# Mutating a nanobody against a nucleotidyltransferase domain

The nanobody covers a patch of strand, helices and loops on its target, a polymerase beta nucleotidyltransferase domain-containing protein from Eubacteriales. This surface mixes hydrophobic side chains with charged groups and accessible backbone.

Target: MVYTLNQIQSMTIPVFKANGIVKAIIFGSYAKGIATEDSDIDICIDSQGKLKGLDFIGLSEDIRKKLQKEVDLIDITHIDNNSKVEQEIKNTGVIIYEV

Starting nanobody: QVQLVESGGGLVQPGGSLRLSCVASGFTGGSIDANWFRQAPGKEREFVAGVIIKTNSLYYADSVKGRFTVSRDDAKNTVYLQMNSLKPEDTGVYYCKRYSTDPIRYLWGQGTQVTVSS

The predicted pose of the binder on its target:
């Protein structure tokens, strides 16, 4: 199944709120509109450094279970400046949640 | 070729130790994280331990805390899982998952079997 961005947004907002996330950005194939049934959902989050270790893993699992698809979750503070992944987020990213 | 290869699994008695290795090749931009997961037959895959590369932050599932240790050898592009005081419930296939930044994608290794049995 290939979700629309609106579907992903509506399904994940309660999870982001419950975990104190301040911003979430979809990037990659879903953001570019070229996702297939085999595509993972790529999400970059900002928790203002509040989501640590196991809580981050738990968030990733909660989203995967909600969507029934693999979710590639990364935290904005873990990304090196000027990396390819930072550029991909800047070039393709679509904000799906922001407080 | 971009890949992760796990090794170091085997059969060990309760109370024993094993060290798993996860070697990355083709990661030209490094990685954001390195995480160990495991899966026993008939069960869901579960998180074991991991590291965030930029901050060197280590984190462990409660079931392994104090018994397992994650470490790295960046010169060899290798992440280790030292498993001490092994229990039968640690039995499963252990997988390494790492986010490559160039090329951009998550990778899984093929897994290495760990069996803890008398």
């Amino acid at each position: 199944m290939v979700y629309t961005l609106n579907q992903i947004q509506s399904m994940t907002i309660p999870v982001f709120k419950a975990n104190g996330i301040v911003k979430a950005i979809i990037f990659g194939s879903y953001a570019k509109g070229i996702a297939t049934e085999d595509s993972d959902i790529d999400i970059c989050i900002d928790s203002q450094g509040k989501l640590k270790g196991l809580d981050f893993i738990g968030l990733s699992e909660d989203i995967r279970k909600k969507l029934q698809k693999e979710v590639d979750l990364i935290d904005i503070t873990h990304i090196d400046n000027n990396s390819k992944v930072e550029q991909e987020i800047k070039n393709t990213g679509v904000i799906i949640y922001e407080v | 070729q971009v890949q992760l290869v796990e090794s170091g699994g085997g059969l060990v008695q309760p109370g024993g130790s094993l060290r798993l290795s996860c070697v990355a090749s083709g990661f030209t931009g490094g990685s954001i994280d390195a995480n160990w997961f495991r899966q026993a037959p008939g069960k869901e895959r579960e998180f074991v331990a991991g590291v965030i590369i930029k901050t060197n932050s280590l984190y462990y599932a409660d079931s392994v805390k104090g018994r397992f240790t994650v470490s790295r050898d960046d010169a060899k592009n290798t992440v280790y899982l030292q498993m001490n005081s092994l229990k039968p419930e640690d039995t499963g296939v252990y997988y390494c998952k790492r986010y490559s930044t160039d090329p951009i994608r998550y990778l899984w290794g093929q897994g290495t079997q760990v069996t803890v049995s008398s």

Numbering is sequential along each chain, with no antibody scheme. The binder's CDR1 and CDR3 loops meet around target I74, while CDR2 reaches target G53, I57 and H78. The framework also touches the target.

Every structure and binding effect described here is computed, not measured. Each step mutates the working design, the best so far, and is compared with it.

## Step 1: T101V

What happens when threonine 101 in CDR3 becomes valine?

Result: The design ranks better, and T101V is carried forward. Both residues rest against target V85. Valine replaces a hydroxyl with a methyl at nearly the same size, which may fit this spot better.

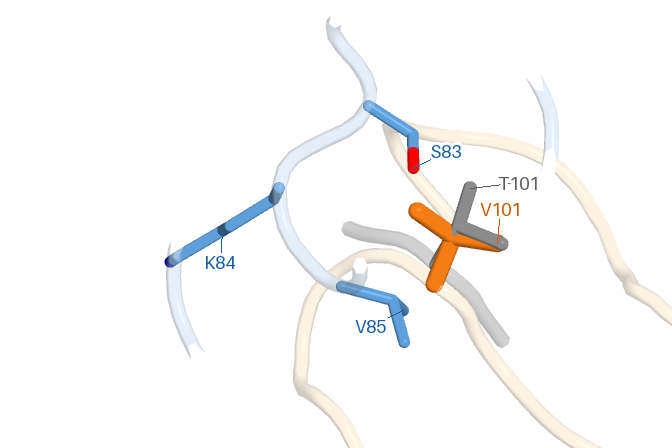
T101V beside target S83, K84 and V85, with the old side chain gray, the new one orange and the target's residues blue. Dashes in these pictures mark polar contacts in a single prediction; the text counts only contacts that most of the models share.

## Step 2: Y99W

How does tryptophan compare with tyrosine at CDR3 position 99?

Result: Predicted binding is much weaker, so tyrosine stays. It lies against target I74, and tryptophan additionally reaches target F27 and D72. Despite touching more, the larger ring may fit poorly, or the tyrosine hydroxyl may be missed.

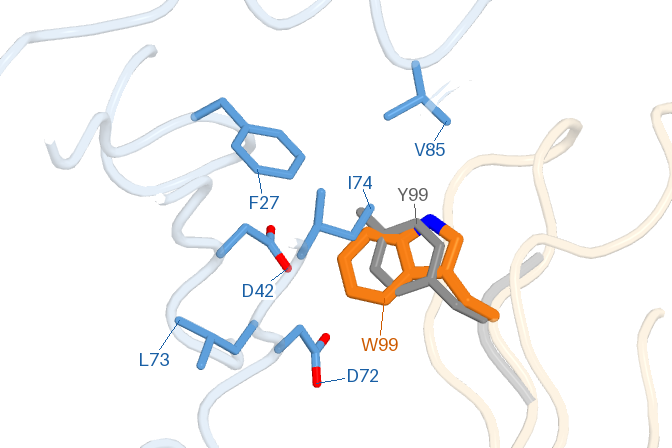
Y99W with target F27, D72 and I74.

## Step 3: Y59P

What does proline do in place of CDR2 tyrosine 59?

Result: It comes out far behind in the prediction and is dropped. Tyrosine covers target G53, whereas the proline variant cannot be placed reliably. Glycine leaves backbone exposed for a flat ring to cover, a role proline probably cannot fill.

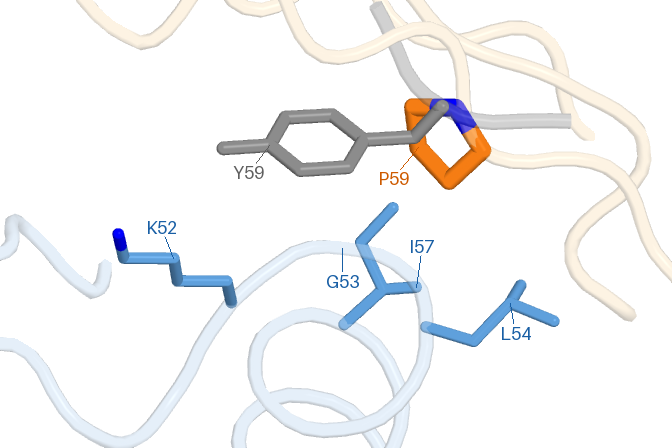
Y59P near target G53, L54 and I57.

## Step 4: Y99M

What if CDR3 tyrosine 99 becomes methionine?

Result: Predicted affinity decreases sharply, and the working design is unchanged. Tyrosine's contact with target I74 gives way to an uncertain arrangement. Together with Y99W, this suggests that hydrophobicity alone is not enough here.

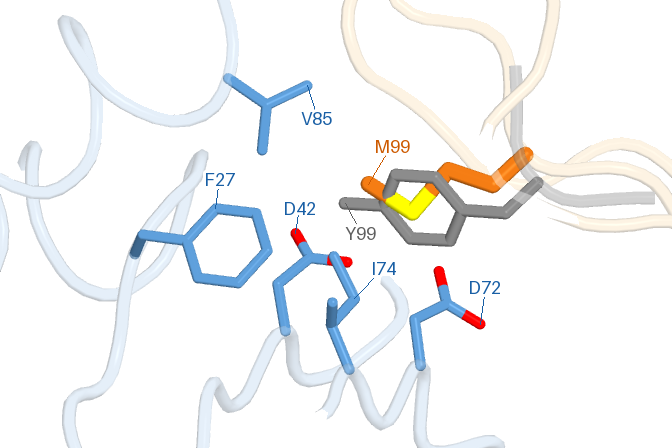
Y99M near target I74 and V85.

## Step 5: Y106N

How does asparagine fare in place of CDR3 tyrosine 106?

Result: The variant ranks far worse and is set aside. Tyrosine lies on target D72 and hydrogen-bonds to the backbone of target L73. Asparagine bonds to D72 but loses the L73 bond, probably because it is too short. Elsewhere, binder Y99 gains a hydrogen bond to target D42, while binder I32 leaves target H78.

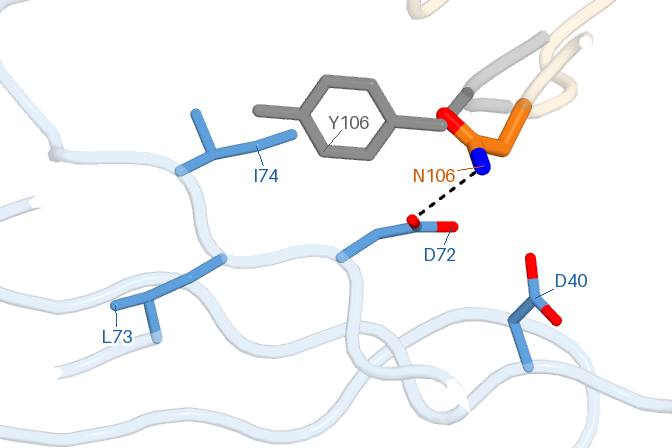
Y106N beside target D72, L73 and I74.

## Step 6: I32L, Y59L and R105K

What follows from leucines at CDR1 position 32 and CDR2 position 59, plus lysine at CDR3 position 105?

Result: The combination is predicted to destabilize the complex and is discarded. Binder L32 keeps target I74 and V85 but trades H78 for I79. Binder L59 still meets target G53, and K105, like the arginine, only grazes target D72. No single mutation can be blamed.

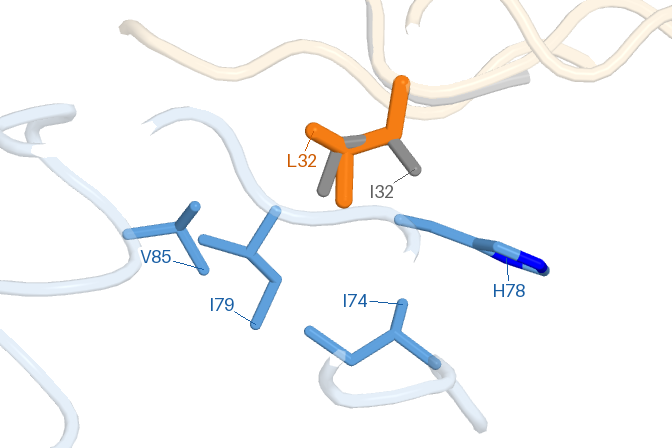
I32L among target I74, H78, I79 and V85.

## Step 7: I32T

What is the effect of threonine at CDR1 position 32?

Result: Predicted binding is far weaker, so isoleucine remains. Isoleucine touches target I74, H78 and V85, while threonine retains only H78. A smaller, polar side chain seems poorly suited to those hydrophobic neighbors.

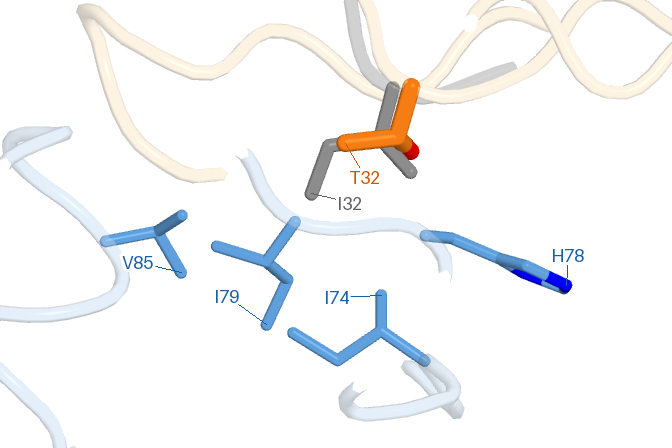
I32T with target I74, H78 and V85.

## Step 8: V101L

How does leucine compare with valine at CDR3 position 101?

Result: Leucine ranks worse, and valine stays. Both contact target V85, but with leucine, binder I32 loses its own contact with that residue. The extra bulk may disturb the neighboring packing.

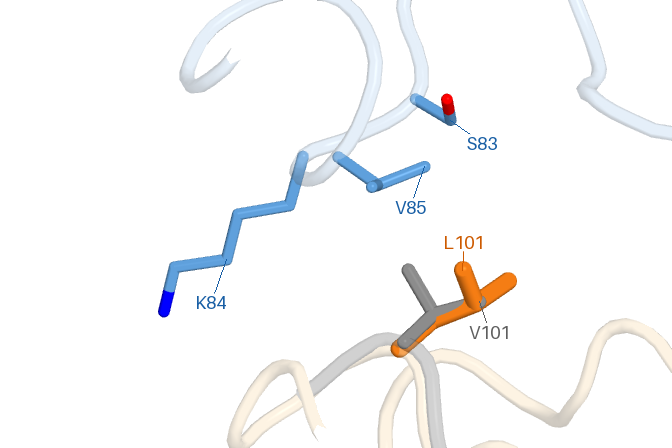
V101L beside target S83, K84 and V85.

## Step 9: Y59S

What happens with serine in place of CDR2 tyrosine 59?

Result: Predicted affinity decreases greatly, so the mutation is dropped. The variant has no dependable modelled position, but a small polar residue presumably cannot cover target G53 as the ring does.

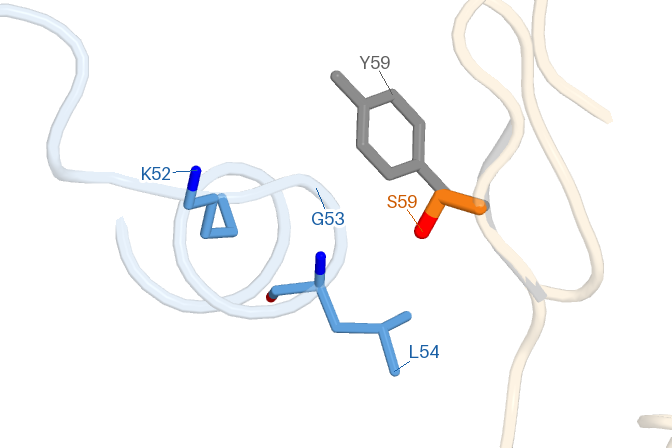
Y59S, laid onto the earlier design's pose, near target K52, G53 and L54.

## Step 10: G29L, I52F and S57E

What comes of leucine at CDR1 position 29, with phenylalanine at 52 and glutamate at 57 in CDR2?

Result: The trio comes out ahead in the prediction and enters the working design. Binder F52 keeps isoleucine's contact with target H78 and adds target G53 and F56. Binder E57 hydrogen-bonds to the backbone of target G53, where serine had no lasting contact. Binder position 29 has no steady partner before or after, and V101 loses target V85. The CDR2 pair plausibly drives the gain, though neither mutation is tested alone.

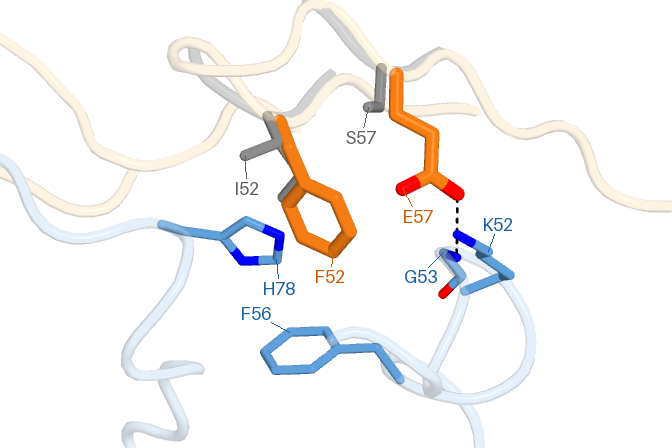
I52F and S57E with target K52, G53, F56 and H78.

## Step 11: E57L

What if CDR2 glutamate 57 becomes leucine?

Result: The design ranks far worse, and glutamate is retained. Leucine's side chain cannot hydrogen-bond to the backbone of target G53. That loss is a likely cause, although the variant's placement is uncertain.

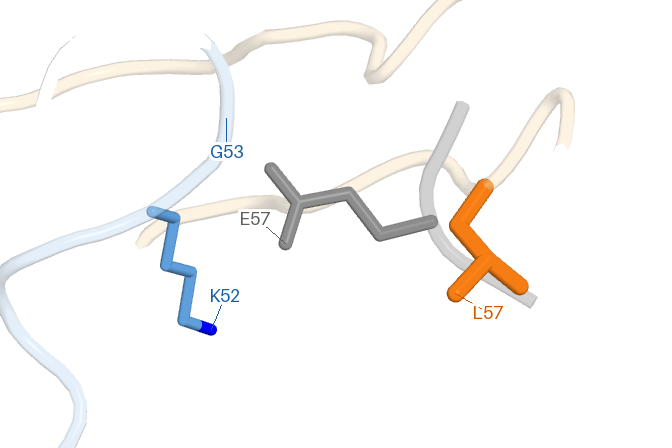
E57L near target K52 and G53.

## Step 12: P103E

How does glutamate fare in place of CDR3 proline 103?

Result: P103E is predicted to stabilize the complex and is kept. Neither residue holds a steady target contact, so the effect may be indirect, through loop shape or charge. Binder S31 gains hydrogen bonds to target D80, and binder F52 reaches target K52, while binder K54 loses its bond to the backbone of target I79.

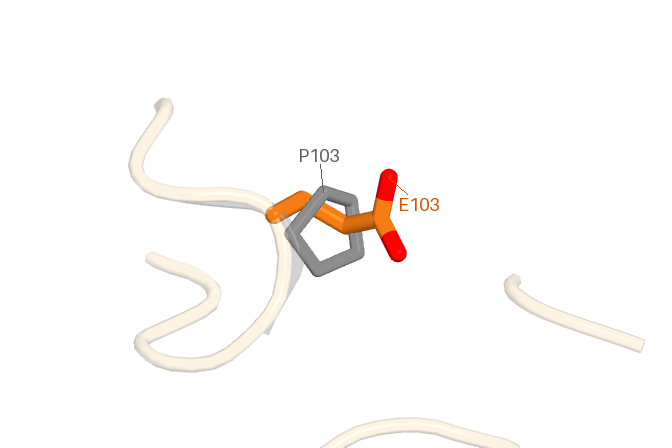
P103E, with no target residue close enough to be drawn.

## Step 13: V101D

What does aspartate do at CDR3 position 101?

Result: Predicted affinity is about the same, so valine stays. Valine now touches target S83; aspartate also touches target K84 and hydrogen-bonds to the backbone of K84 and V85. Binder D102 gains a salt bridge to target K84, but the contact changes of step 12 are reversed. Gains and losses may cancel.

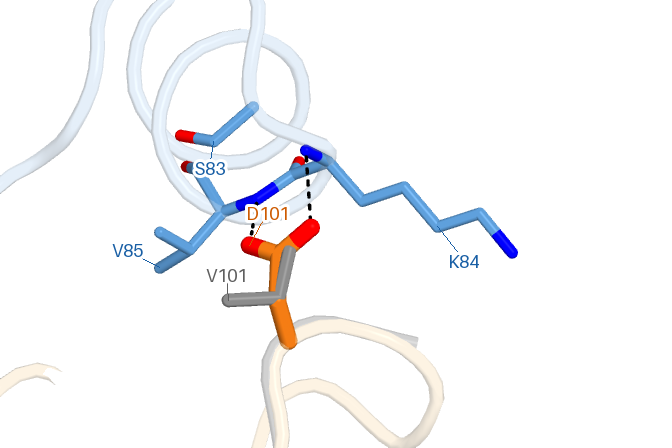
V101D beside target S83, K84 and V85.

## Step 14: G30S, S31T and Y106F

What happens with serine 30 and threonine 31 in CDR1, plus phenylalanine 106 in CDR3?

Result: Predicted binding is weaker, and none is kept. Binder position 30 loses a glancing contact with target D80, and position 31 loses its hydrogen bonds there. Binder F106 still lies on target D72 and I74 but lacks tyrosine's bonds to D72 and L73, and binder V101 leaves target S83. Lost hydrogen bonds in either loop could be responsible.

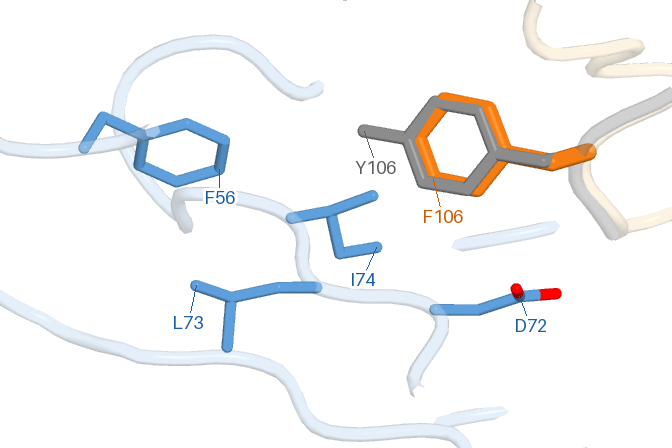
Y106F with target D72, L73 and I74.

## Step 15: Y59G

How does glycine compare with CDR2 tyrosine 59?

Result: Glycine comes out far behind in the prediction, so tyrosine remains. The ring spans target G53, L54 and I57, while glycine makes no lasting contact. Binder S31 also loses its bonds to target D80, and binder F52 leaves target K52, suggesting that the ring helps seat the wider interface.

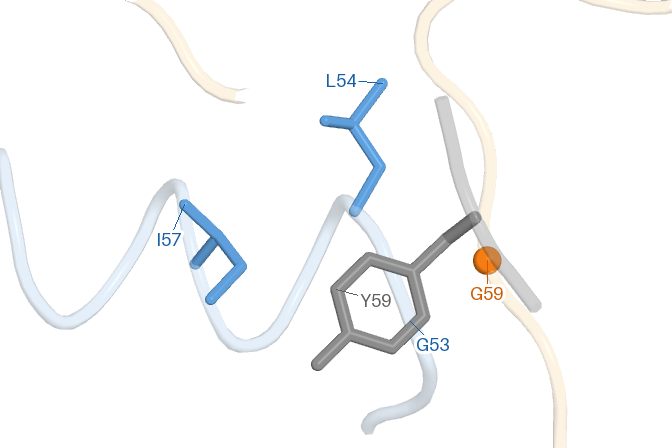
Y59G near target G53, L54 and I57.

## Step 16: I32F, F52V and I104G

What follows from phenylalanine at CDR1 position 32, valine at CDR2 position 52 and glycine at CDR3 position 104?

Result: The set ranks far worse and is discarded. Binder F32 keeps target I74 and trades H78 for I79 and V85. Binder V52 retains only target H78, and G104 gives up target K84, V85 and E88. Binder S31 and E57 also lose hydrogen bonds, though K54 gains one. Shrinking two packing residues probably hurts, but the effects cannot be separated.

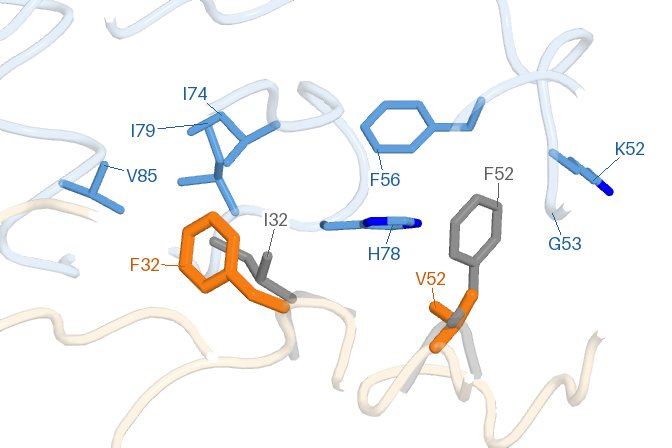
I32F and F52V among target G53, F56, I74, H78 and V85.

## Step 17: Y106K

What is the effect of lysine at CDR3 position 106?

Result: Predicted affinity decreases, and tyrosine stays. Lysine forms a salt bridge with target D72 but loses tyrosine's hydrogen bonds and its packing against target L73 and I74. Binder S31 also loses its bonds to target D80. The charge pair apparently cannot compensate.

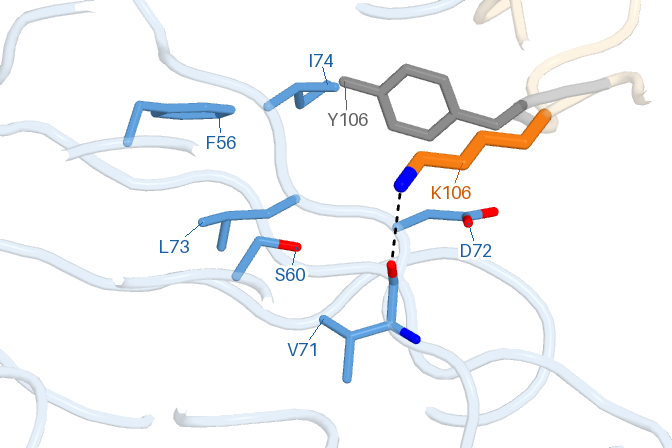
Y106K beside target D72, L73 and I74.

## The design with G29L, I52F, S57E, T101V and P103E

The best design overall carries these mutations and ranks far better than the start, with a confidently predicted interface.

Final nanobody: QVQLVESGGGLVQPGGSLRLSCVASGFTLGSIDANWFRQAPGKEREFVAGVFIKTNELYYADSVKGRFTVSRDDAKNTVYLQMNSLKPEDTGVYYCKRYSVDEIRYLWGQGTQVTVSS

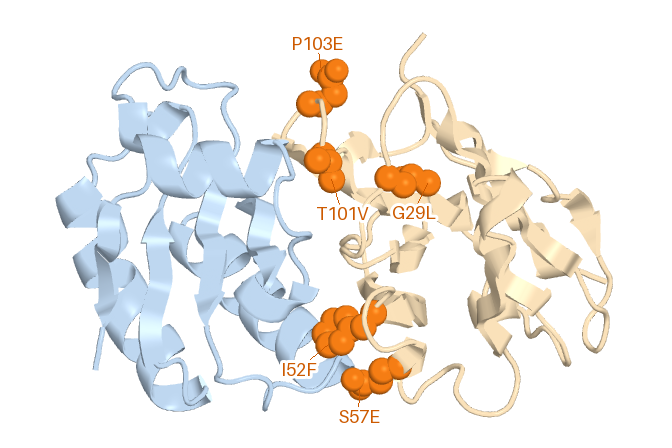
The final complex, target pale blue and binder pale orange, with side chains that differ from the start as orange spheres.

## What does this target want from a binder?

The predictions favor binder tyrosines at 59, over target G53, L54 and I57; at 99, against target I74 and V85; and at 106, where ring packing accompanies hydrogen bonds to the target's strand. They also favor hydrophobic isoleucine at binder position 32 and a compact residue at 101, where valine and aspartate rank alike.

Binder F52 and E57, introduced together with L29, supply a ring and a hydrogen-bond acceptor around target G53. Glutamate is preferred to proline at binder position 103 without any steady contact. Other binder contacts are modelled but never tested alone: S31 bonds to target D80, I104 lies along a target helix, framework F47 covers target L54 and I57, and R45 pairs with target E61 and E70.

The predictions argue against replacing those tyrosines, even for extra contacts or a salt bridge, and against threonine at binder position 32 or leucine at 57 or 101.